# Shaping an antibody against a Clostridium DUF3006 protein

The target is a DUF3006 domain-containing protein from Clostridium, and the binder is an antibody Fv.

Target: MQYNSNKFIIDRVEGNIAVCEDNKGNMININIKYIIGKIKEGSVIIKKNSLYYIDENLTKKRKKEIEELVKGLWVE

Starting design: VH: QVQLQQWGAGLLKPSETLSLTCAVYGGSEGVPFDSWIRQPPGKGLEWIGEINPAWRLFYNPSLKSRVTMSVDTSKNQFSLKVSSVTAADTAVYFCARLDLGEDGTMVWGKGTTVTVSS VL: QSVLTQPPSASGTPGQRVSISCSGSSSNIGAEDVWWYQQLPGTAPKLLIFNNNKRPSGVPDRFSGSKSGTSASLAISGLRSEDEADYYCAALELFTSHTVFGTGTKVTVL

Here is the predicted structure of the unmutated complex.
């Protein structure tokens, strides 16, 4: 089962480099030359062959999950 | 099959602007990178720049101040301009399309010989 | 600007194996995949190897690529007269996102 090994989260962008977190929590550098879609911090990207694709649905889902977690901490 | 046809003026005087165009014929299923590469007489290859599938431009830093690439999507063409040419810009200029699908495919134009007179 | 270093020439007889080295640095070959191009006399280059060791459709399996550390190698097994050409390695320079070509190797078939 290799699904999560192809998923990365953009932590930050420094010049032409997206510093990304892999499924094990390791940080790796991905050149934006190979990223397809609008790049921003917190985006979820999926590797397919030699390219990385912004997944808008997973990005929105992750953003919502973080917002709900923050709301829960605030109420508590 | 993807084919590239390139054209532009081949003889320039110093300080003029080199302008080349590359037309892409045929479809592909992949995600294309469009690039320009040059080769001075008797020398090796020098990458000039490319347009990636997300429309981001990347240029050779040594040429960046003088180079502009552009795309005309309605005509399926991409172009190169090199300003302020000198004899050092004399070369064969190639356009190329790289399709990074499952199986990596690259097609090159036949080249345009550009000579900058002294 | 960075340059990838190749031997200027290599030679062999038909049927032999020829290897071409390509030496770079931690910011190019050490960080990014290596590509190889073949240029027959008087023609445009063509892609021979991408992503270190992958062949595009139509490239014979007697061409193979490998990478270790900051160096890469192209091997031509079963050398044929039509393999007489110039060969260039290439890699992306990590932080500037520009492609750097090797100095080129002329392969001669004796």
């Amino acid at each position: 089962m290799q699904y999560n090994s192809n998923k990365f989260i953009i932590d930050r962008v420094e010049g032409n480099i997206a510093v990304c977190e892999d499924n094990k929590g390791n940080m790796i550098n991905i050149n934006i030359k190979y990223i397809i879609g609008k790049i921003k911090e917190g985006s979820v990207i999926i590797k397919k062959n030699s390219l990385y694709y912004i997944d808008e649905n997973l990005t929105k889902k992750r953003k919502k999950e973080i917002e709900e977690l923050v709301k829960g901490l605030w109420v508590e | 099959q993807v084919q590239l046809q390139q054209w532009g003026a081949g003889l320039l005087k110093p300080s003029e602007t080199l302008s080349l165009t590359c037309a892409v014929y045929g479809g592909s299923e992949g995600v294309p990178f469009d690039s320009w590469i040059r080769q001075p007489p008797g020398k090796g290859l020098e990458w000039i720049g490319e347009i990636n599938p997300a429309w981001r431009l990347f240029y050779n830093p040594s040429l960046k101040s003088r180079v502009t690439m552009s795309v005309d999507t309605s005509k399926n063409q991409f172009s190169l301009k090199v300003s302020s040419v000198t004899a050092a810009d004399t070369a064969v200029y190639f356009c190329a399309r790289l399709d990074l699908g499952e199986d990596g495919t690259m097609v090159w134009g036949k080249g345009t010989t550009v000579t900058v007179s002294s | 600007q960075s340059v990838l270093t190749q031997p200027p020439s290599a030679s062999g007889t038909p049927g032999q194996r020829v290897s071409i080295s390509c030496s770079g640095s931690s910011s190019n070959i050490g960080a990014e995949d290596v590509w190889w191009y073949q240029q027959l006399p008087g023609t445009a280059p063509k892609l021979l190897i991408f992503n270190n060791n992958k062949r595009p459709s139509g490239v014979p399996d007697r061409f193979s690529g490998s990478k270790s550390g900051t160096s890469a190698s192209l091997a031509i097994s079963g050398l044929r007269s039509e393999d007489e050409a110039d060969y260039y390695c290439a890699a992306l320079e990590l932080f500037t996102s520009h492609t750097v070509f090797g100095t080129g190797t002329k392969v001669t078939v004796l």

The site spans helical Ile32, Lys33 and Tyr34, strand residues including Ile17, Asn31, Leu51 and Tyr53, and loops carrying Asn16, Ile35 to Gly37, Asn49 and Ser50.

Every structure and binding outcome here is computed by a model, not measured. Numbering is sequential along each chain. Binder residues are marked heavy or light, and all others are the target's. Each candidate is compared with its parent, the best design so far, and only improvements carry forward.

## 1. Heavy G101S

Heavy Gly101 in CDR-H3 grazes Asn49. What does serine do?

Result: By the model, binding is about as likely. A backbone hydrogen bond to Asn49 forms and heavy Leu100 reaches Tyr34 and Ser50, without evident benefit.

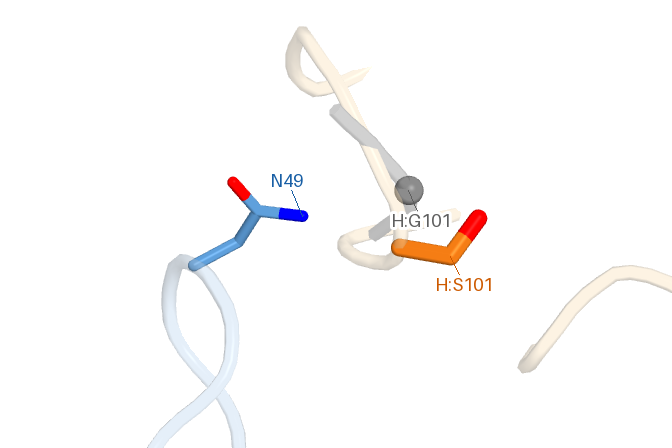
Heavy G101S near Asn49, with the old residue gray, the new orange and the target's blue. Throughout, dashed lines are the polar contacts of just the one model drawn; the discussion ignores those that don't recur across predictions.

## 2. Heavy E29H

Heavy Glu29 in CDR-H1 has no lasting target contact. Does histidine matter here?

Result: The predicted chance of binding hardly moves. Histidine makes no stable contact either, which probably explains why.

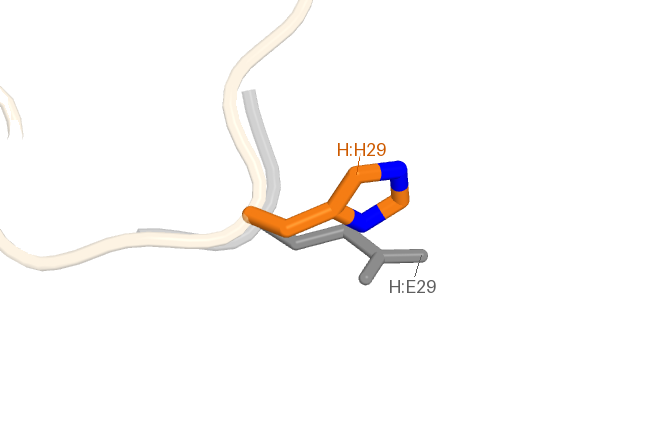
Heavy E29H, with no target residue near enough to draw.

## 3. Light L94S

Light Leu94 in CDR-L3 lies against Ile17, its backbone hydrogen-bonded to Asn31. How does a small polar replacement fare?

Result: This candidate is more likely to bind, by the model, and becomes the parent. Serine gives up Ile17 but keeps the Asn31 bond, while the backbone of light Thr96 gains one to Asn16. The loop may settle more comfortably.

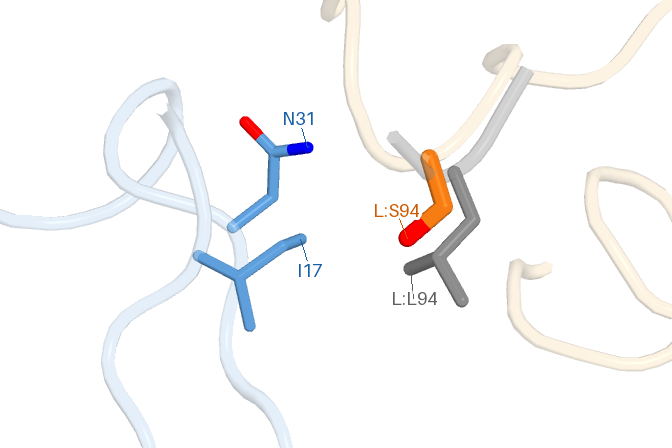
Light L94S beside Ile17 and Asn31.

## 4. Heavy L100F, light F95S and H98E

Heavy Leu100 in CDR-H3 touches Leu51. In CDR-L3, light Phe95 bonds to Asn16 through its backbone, and light His98 has no steady partner. What happens when all three change?

Result: The model finds binding less likely. Heavy Phe100 meets Ser50 and Leu51, but light Ser95 only brushes Asn16. The lost bond may contribute, though no change is isolated.

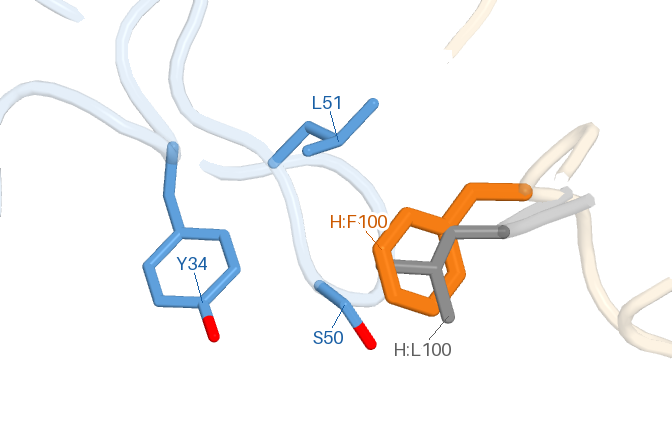
Heavy L100F with Tyr34, Ser50 and Leu51.

## 5. Heavy P53A, A54N and L100F

Heavy Pro53 and Ala54 in CDR-H2 rest on Ile36, and heavy Leu100 on Leu51. How does this combination compare?

Result: Binding is more likely, by the model, and all three changes carry forward. Heavy Ala53 eases off Ile36, while heavy Asn54 hydrogen-bonds to the backbone of Ile35 and Gly37. Heavy Phe100 covers Tyr34, Ser50 and Leu51. Heavy Val31 gains Tyr53 and heavy Phe33 gains Ile36, though heavy Phe58 loses Ile32. An amide satisfying exposed backbone and a ring burying more surface could both help.

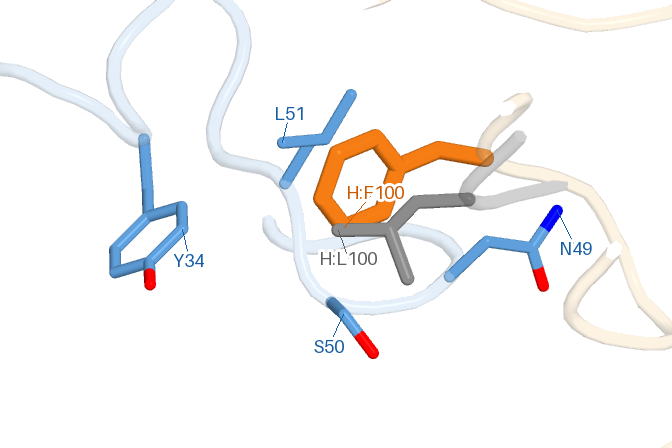
Heavy L100F among Tyr34, Asn49, Ser50 and Leu51.

## 6. Heavy G101S

Heavy Gly101 still skims Asn49. What does serine do in this parent?

Result: The modelled likelihood of binding stays level. Serine finds no steady partner, and the new contacts of heavy Val31 and Phe33 lapse at no apparent cost.

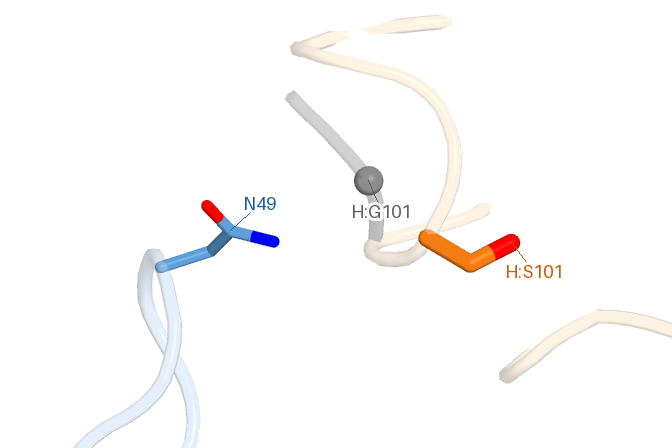
Heavy G101S near Asn49.

## 7. Heavy F58D

Heavy Phe58 in CDR-H2 leans on Lys33. How does an acid fare beside that lysine?

Result: The candidate is far less likely to bind, by the model, which cannot place it reliably. The ring probably shields lysine's hydrocarbon stem, as a short, charged aspartate cannot.

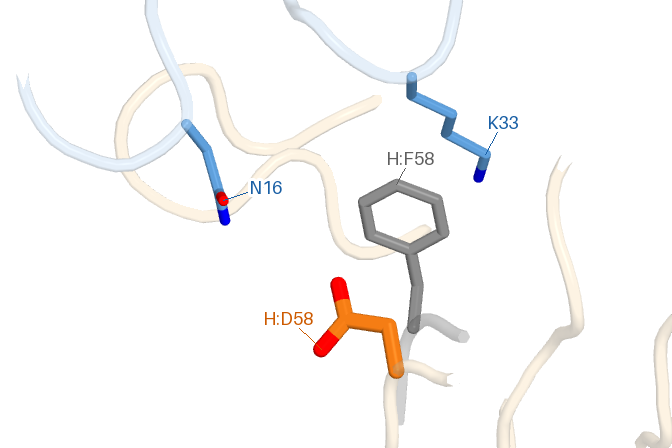
Heavy F58D laid onto the parent's pose, with Asn16 and Lys33.

## 8. Heavy N52Y and N54D, light E32D

In CDR-H2, heavy Asn52 bonds to the backbone of Lys33, and heavy Asn54 to that of Ile35 and Gly37. Light Glu32 in CDR-L1 grazes Asn31 and Tyr34. What follows from replacing them?

Result: Predicted binding becomes far less likely. Heavy Tyr52 and Asp54 touch the target without those backbone bonds, although light Asp32 bonds to Tyr34. Losing the amides is a plausible cause: tyrosine is much bulkier, and aspartate's side chain cannot donate a hydrogen bond.

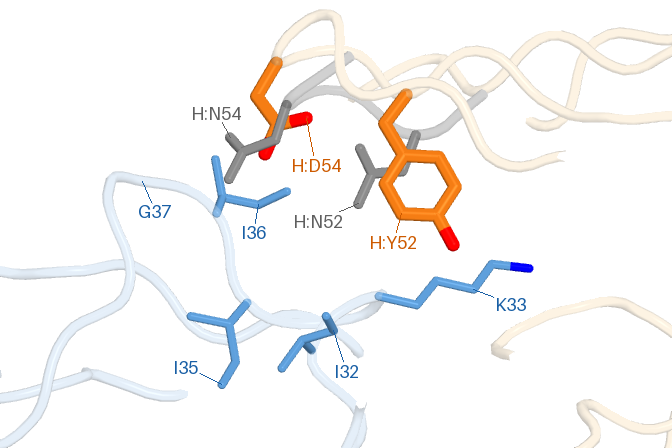
Heavy N54D and N52Y with Lys33, Ile35, Ile36 and Gly37.

## 9. Light S94L, F95S and H98E

The backbones of light Ser94 and Phe95 bond to Asn31 and Asn16 respectively, and the ring touches Ile17. Light His98 has no stable contact. How does this CDR-L3 compare?

Result: The model makes it more likely to bind, and it becomes the parent. Light Leu94 packs against Ile17 and Asn31, both backbone bonds hold, and light Glu98 stays unengaged. Leucine may take over the ring's role at Ile17. Context evidently matters, since this reverses candidate 3 and reuses two changes from candidate 4.

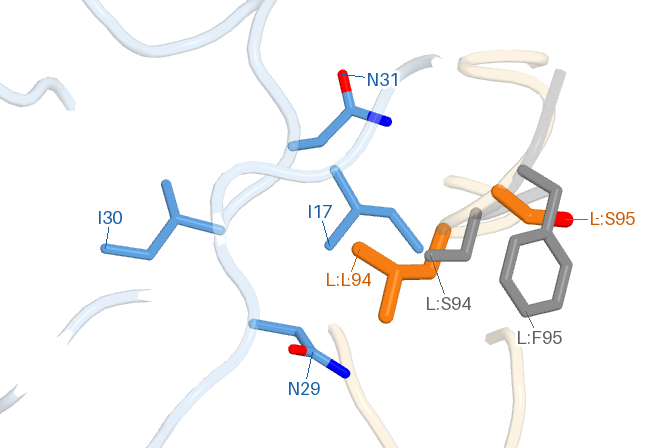
Light S94L and F95S with Ile17, Asn29, Ile30 and Asn31.

## 10. Heavy V31W, light E93S and L94Y

Heavy Val31 in CDR-H1 contacts Leu51 and Tyr53. Light Glu93 brushes Asn31, and light Leu94 holds Ile17 and Asn31. What do two aromatics and a serine bring?

Result: By the model, binding is far less likely. Tryptophan adds Ile36 and tyrosine bonds to Asn29, but hydrogen bonds to Asn31, Asn16 and Ile35 disappear. The extra bulk may displace the loops.

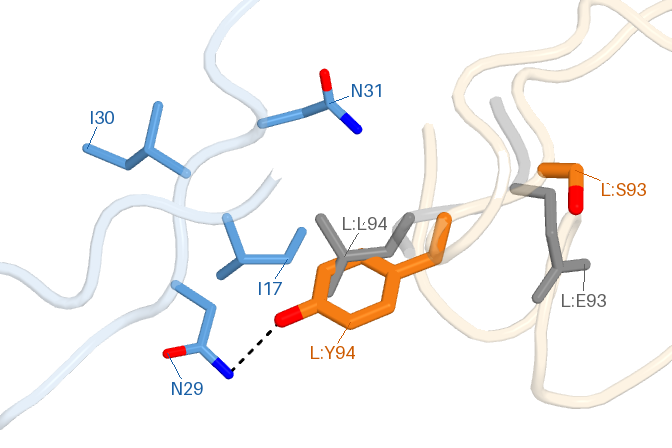
Light L94Y and E93S with Ile17, Asn29, Ile30 and Asn31.

## 11. Heavy G101S

Heavy Gly101 remains at the fringe of Asn49. Does serine matter alongside the revised light chain?

Result: Binding is predicted to be about equally likely. Serine also just skims Asn49.

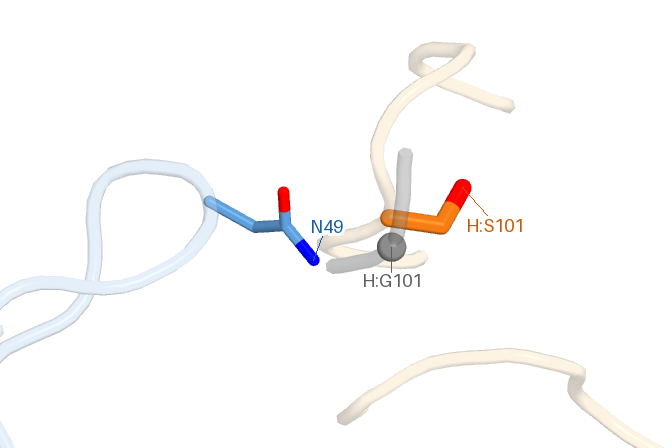
Heavy G101S beside Asn49.

## 12. Heavy G101N and E102D, light S95Y

Heavy Gly101 and Glu102 in CDR-H3 graze Asn49, while light Ser95 bonds to Asn16 through its backbone. What do these replacements do?

Result: The model sees little difference in the chance of binding. Both heavy positions stay peripheral. Light Tyr95 keeps the bond and adds Ile17, perhaps redundantly with light Leu94.

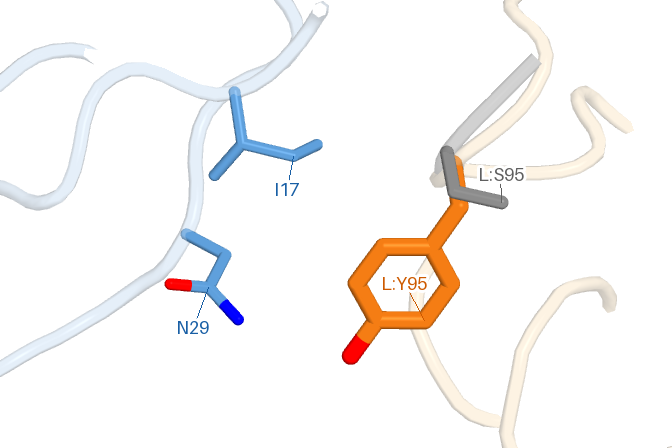
Light S95Y with Ile17 and Asn29.

## 13. Heavy F33L, light N51D and L94T

Heavy Phe33 in CDR-H1 spans Lys33, Tyr34, Ile36 and Leu51. Light Asn51 in CDR-L2 bonds to Ser50, and light Leu94 engages Ile17 and Asn31. How does this trio fare?

Result: It is far less likely to bind, by the model. Heavy Leu33 misses Ile36 and Leu51, heavy Val31 loses its packing, and light Thr94 scarcely reaches its partners. Light Asp51 forms a salt bridge with Lys47, apparently too little to offset the thinner hydrophobic contact.

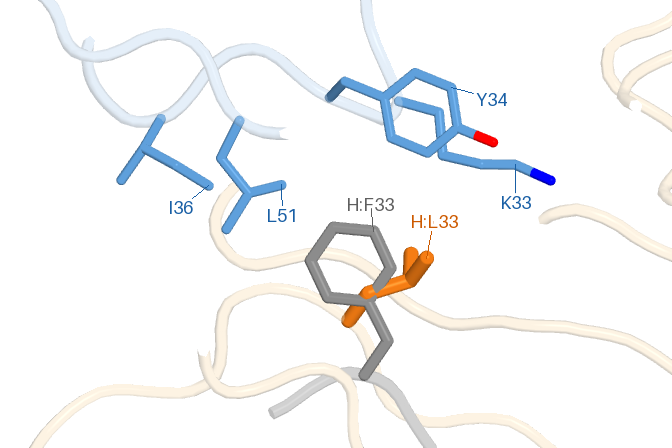
Heavy F33L with Lys33, Tyr34, Ile36 and Leu51.

## 14. Light N51D

Light Asn51 hydrogen-bonds to Ser50. What does aspartate do alone?

Result: The computed likelihood of binding is essentially unchanged. The bond survives, suggesting that the other changes drive candidate 13's decline.

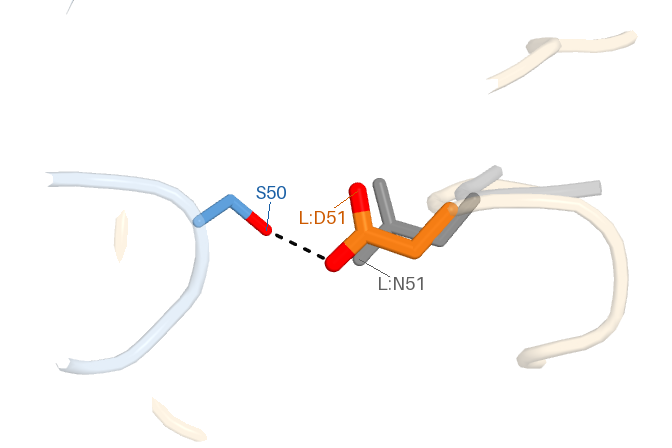
Light N51D beside Ser50.

## 15. Heavy F33Q, light L92I and L94T

Heavy Phe33 shares Lys33 and Tyr34 with light Leu92 in CDR-L3, which also touches Asn31. Light Leu94 covers Ile17 and Asn31. What if all three change?

Result: Binding is far less likely, by the model, and no dependable arrangement emerges. Polar glutamine and two beta-branched side chains may spoil the packing, but their effects cannot be separated.

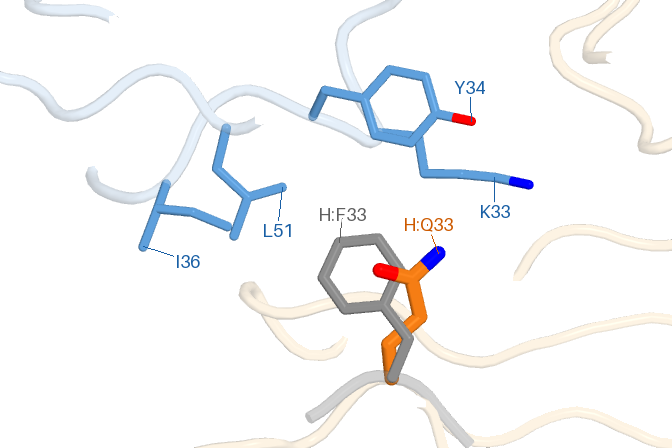
Heavy F33Q laid onto the parent's pose, with Lys33, Tyr34, Ile36 and Leu51.

## 16. Heavy E50D and F58L, light S95A

Heavy Glu50 in CDR-H2 forms a salt bridge with Lys33, heavy Phe58 covers Ile32 and Lys33, and the backbone of light Ser95 bonds to Asn16. What do smaller side chains do?

Result: The model rates binding far less likely and leaves the placement uncertain. Aspartate may fall short of Lys33, and leucine may shield it less well than a ring.

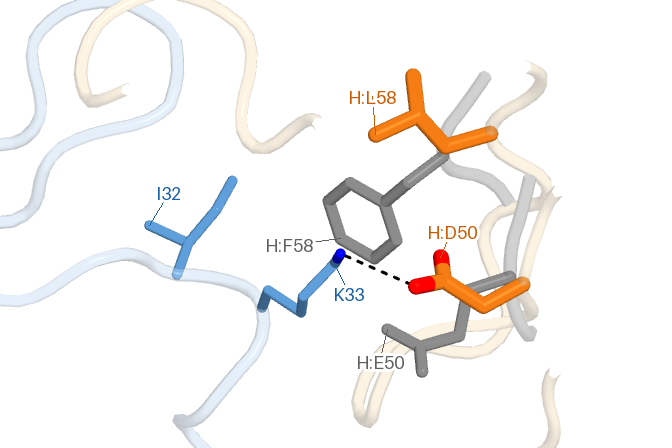
Heavy E50D and F58L with Ile32 and Lys33.

## What the target wants

Candidate 9 is best overall, carrying heavy P53A, A54N and L100F with light F95S and H98E. By the model, it is far more likely to bind than the start, with moderate confidence in its interface.

Final design: VH: QVQLQQWGAGLLKPSETLSLTCAVYGGSEGVPFDSWIRQPPGKGLEWIGEINANWRLFYNPSLKSRVTMSVDTSKNQFSLKVSSVTAADTAVYFCARLDFGEDGTMVWGKGTTVTVSS VL: QSVLTQPPSASGTPGQRVSISCSGSSSNIGAEDVWWYQQLPGTAPKLLIFNNNKRPSGVPDRFSGSKSGTSASLAISGLRSEDEADYYCAALELSTSETVFGTGTKVTVL

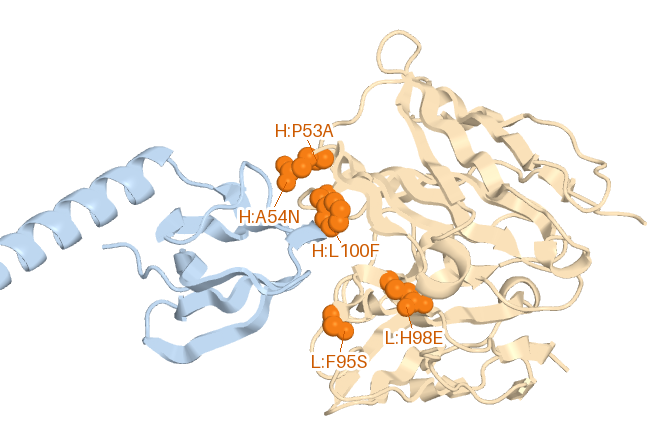
The final complex, target pale blue and binder pale orange, with side chains that differ from the start as orange spheres.

The predictions favor surrounding Lys33 with a long acid at heavy 50, phenylalanines at heavy 33 and 58, and leucine at light 92. They favor asparagines at heavy 52 and 54 to bond with the target's backbone, and compact heavy Val31 with aromatic heavy Phe100 around Leu51. CDR-L3 does best holding its hydrogen bonds to Asn16 and Asn31, with light Leu94 against Ile17 in the final loop.

Heavy 29, 101 and 102 and light 51 tolerate the replacements tried. The predictions disfavor aspartate at heavy 58, and combinations that remove the central rings, replace the CDR-H2 amides or crowd heavy 31 and light 94 with large aromatics.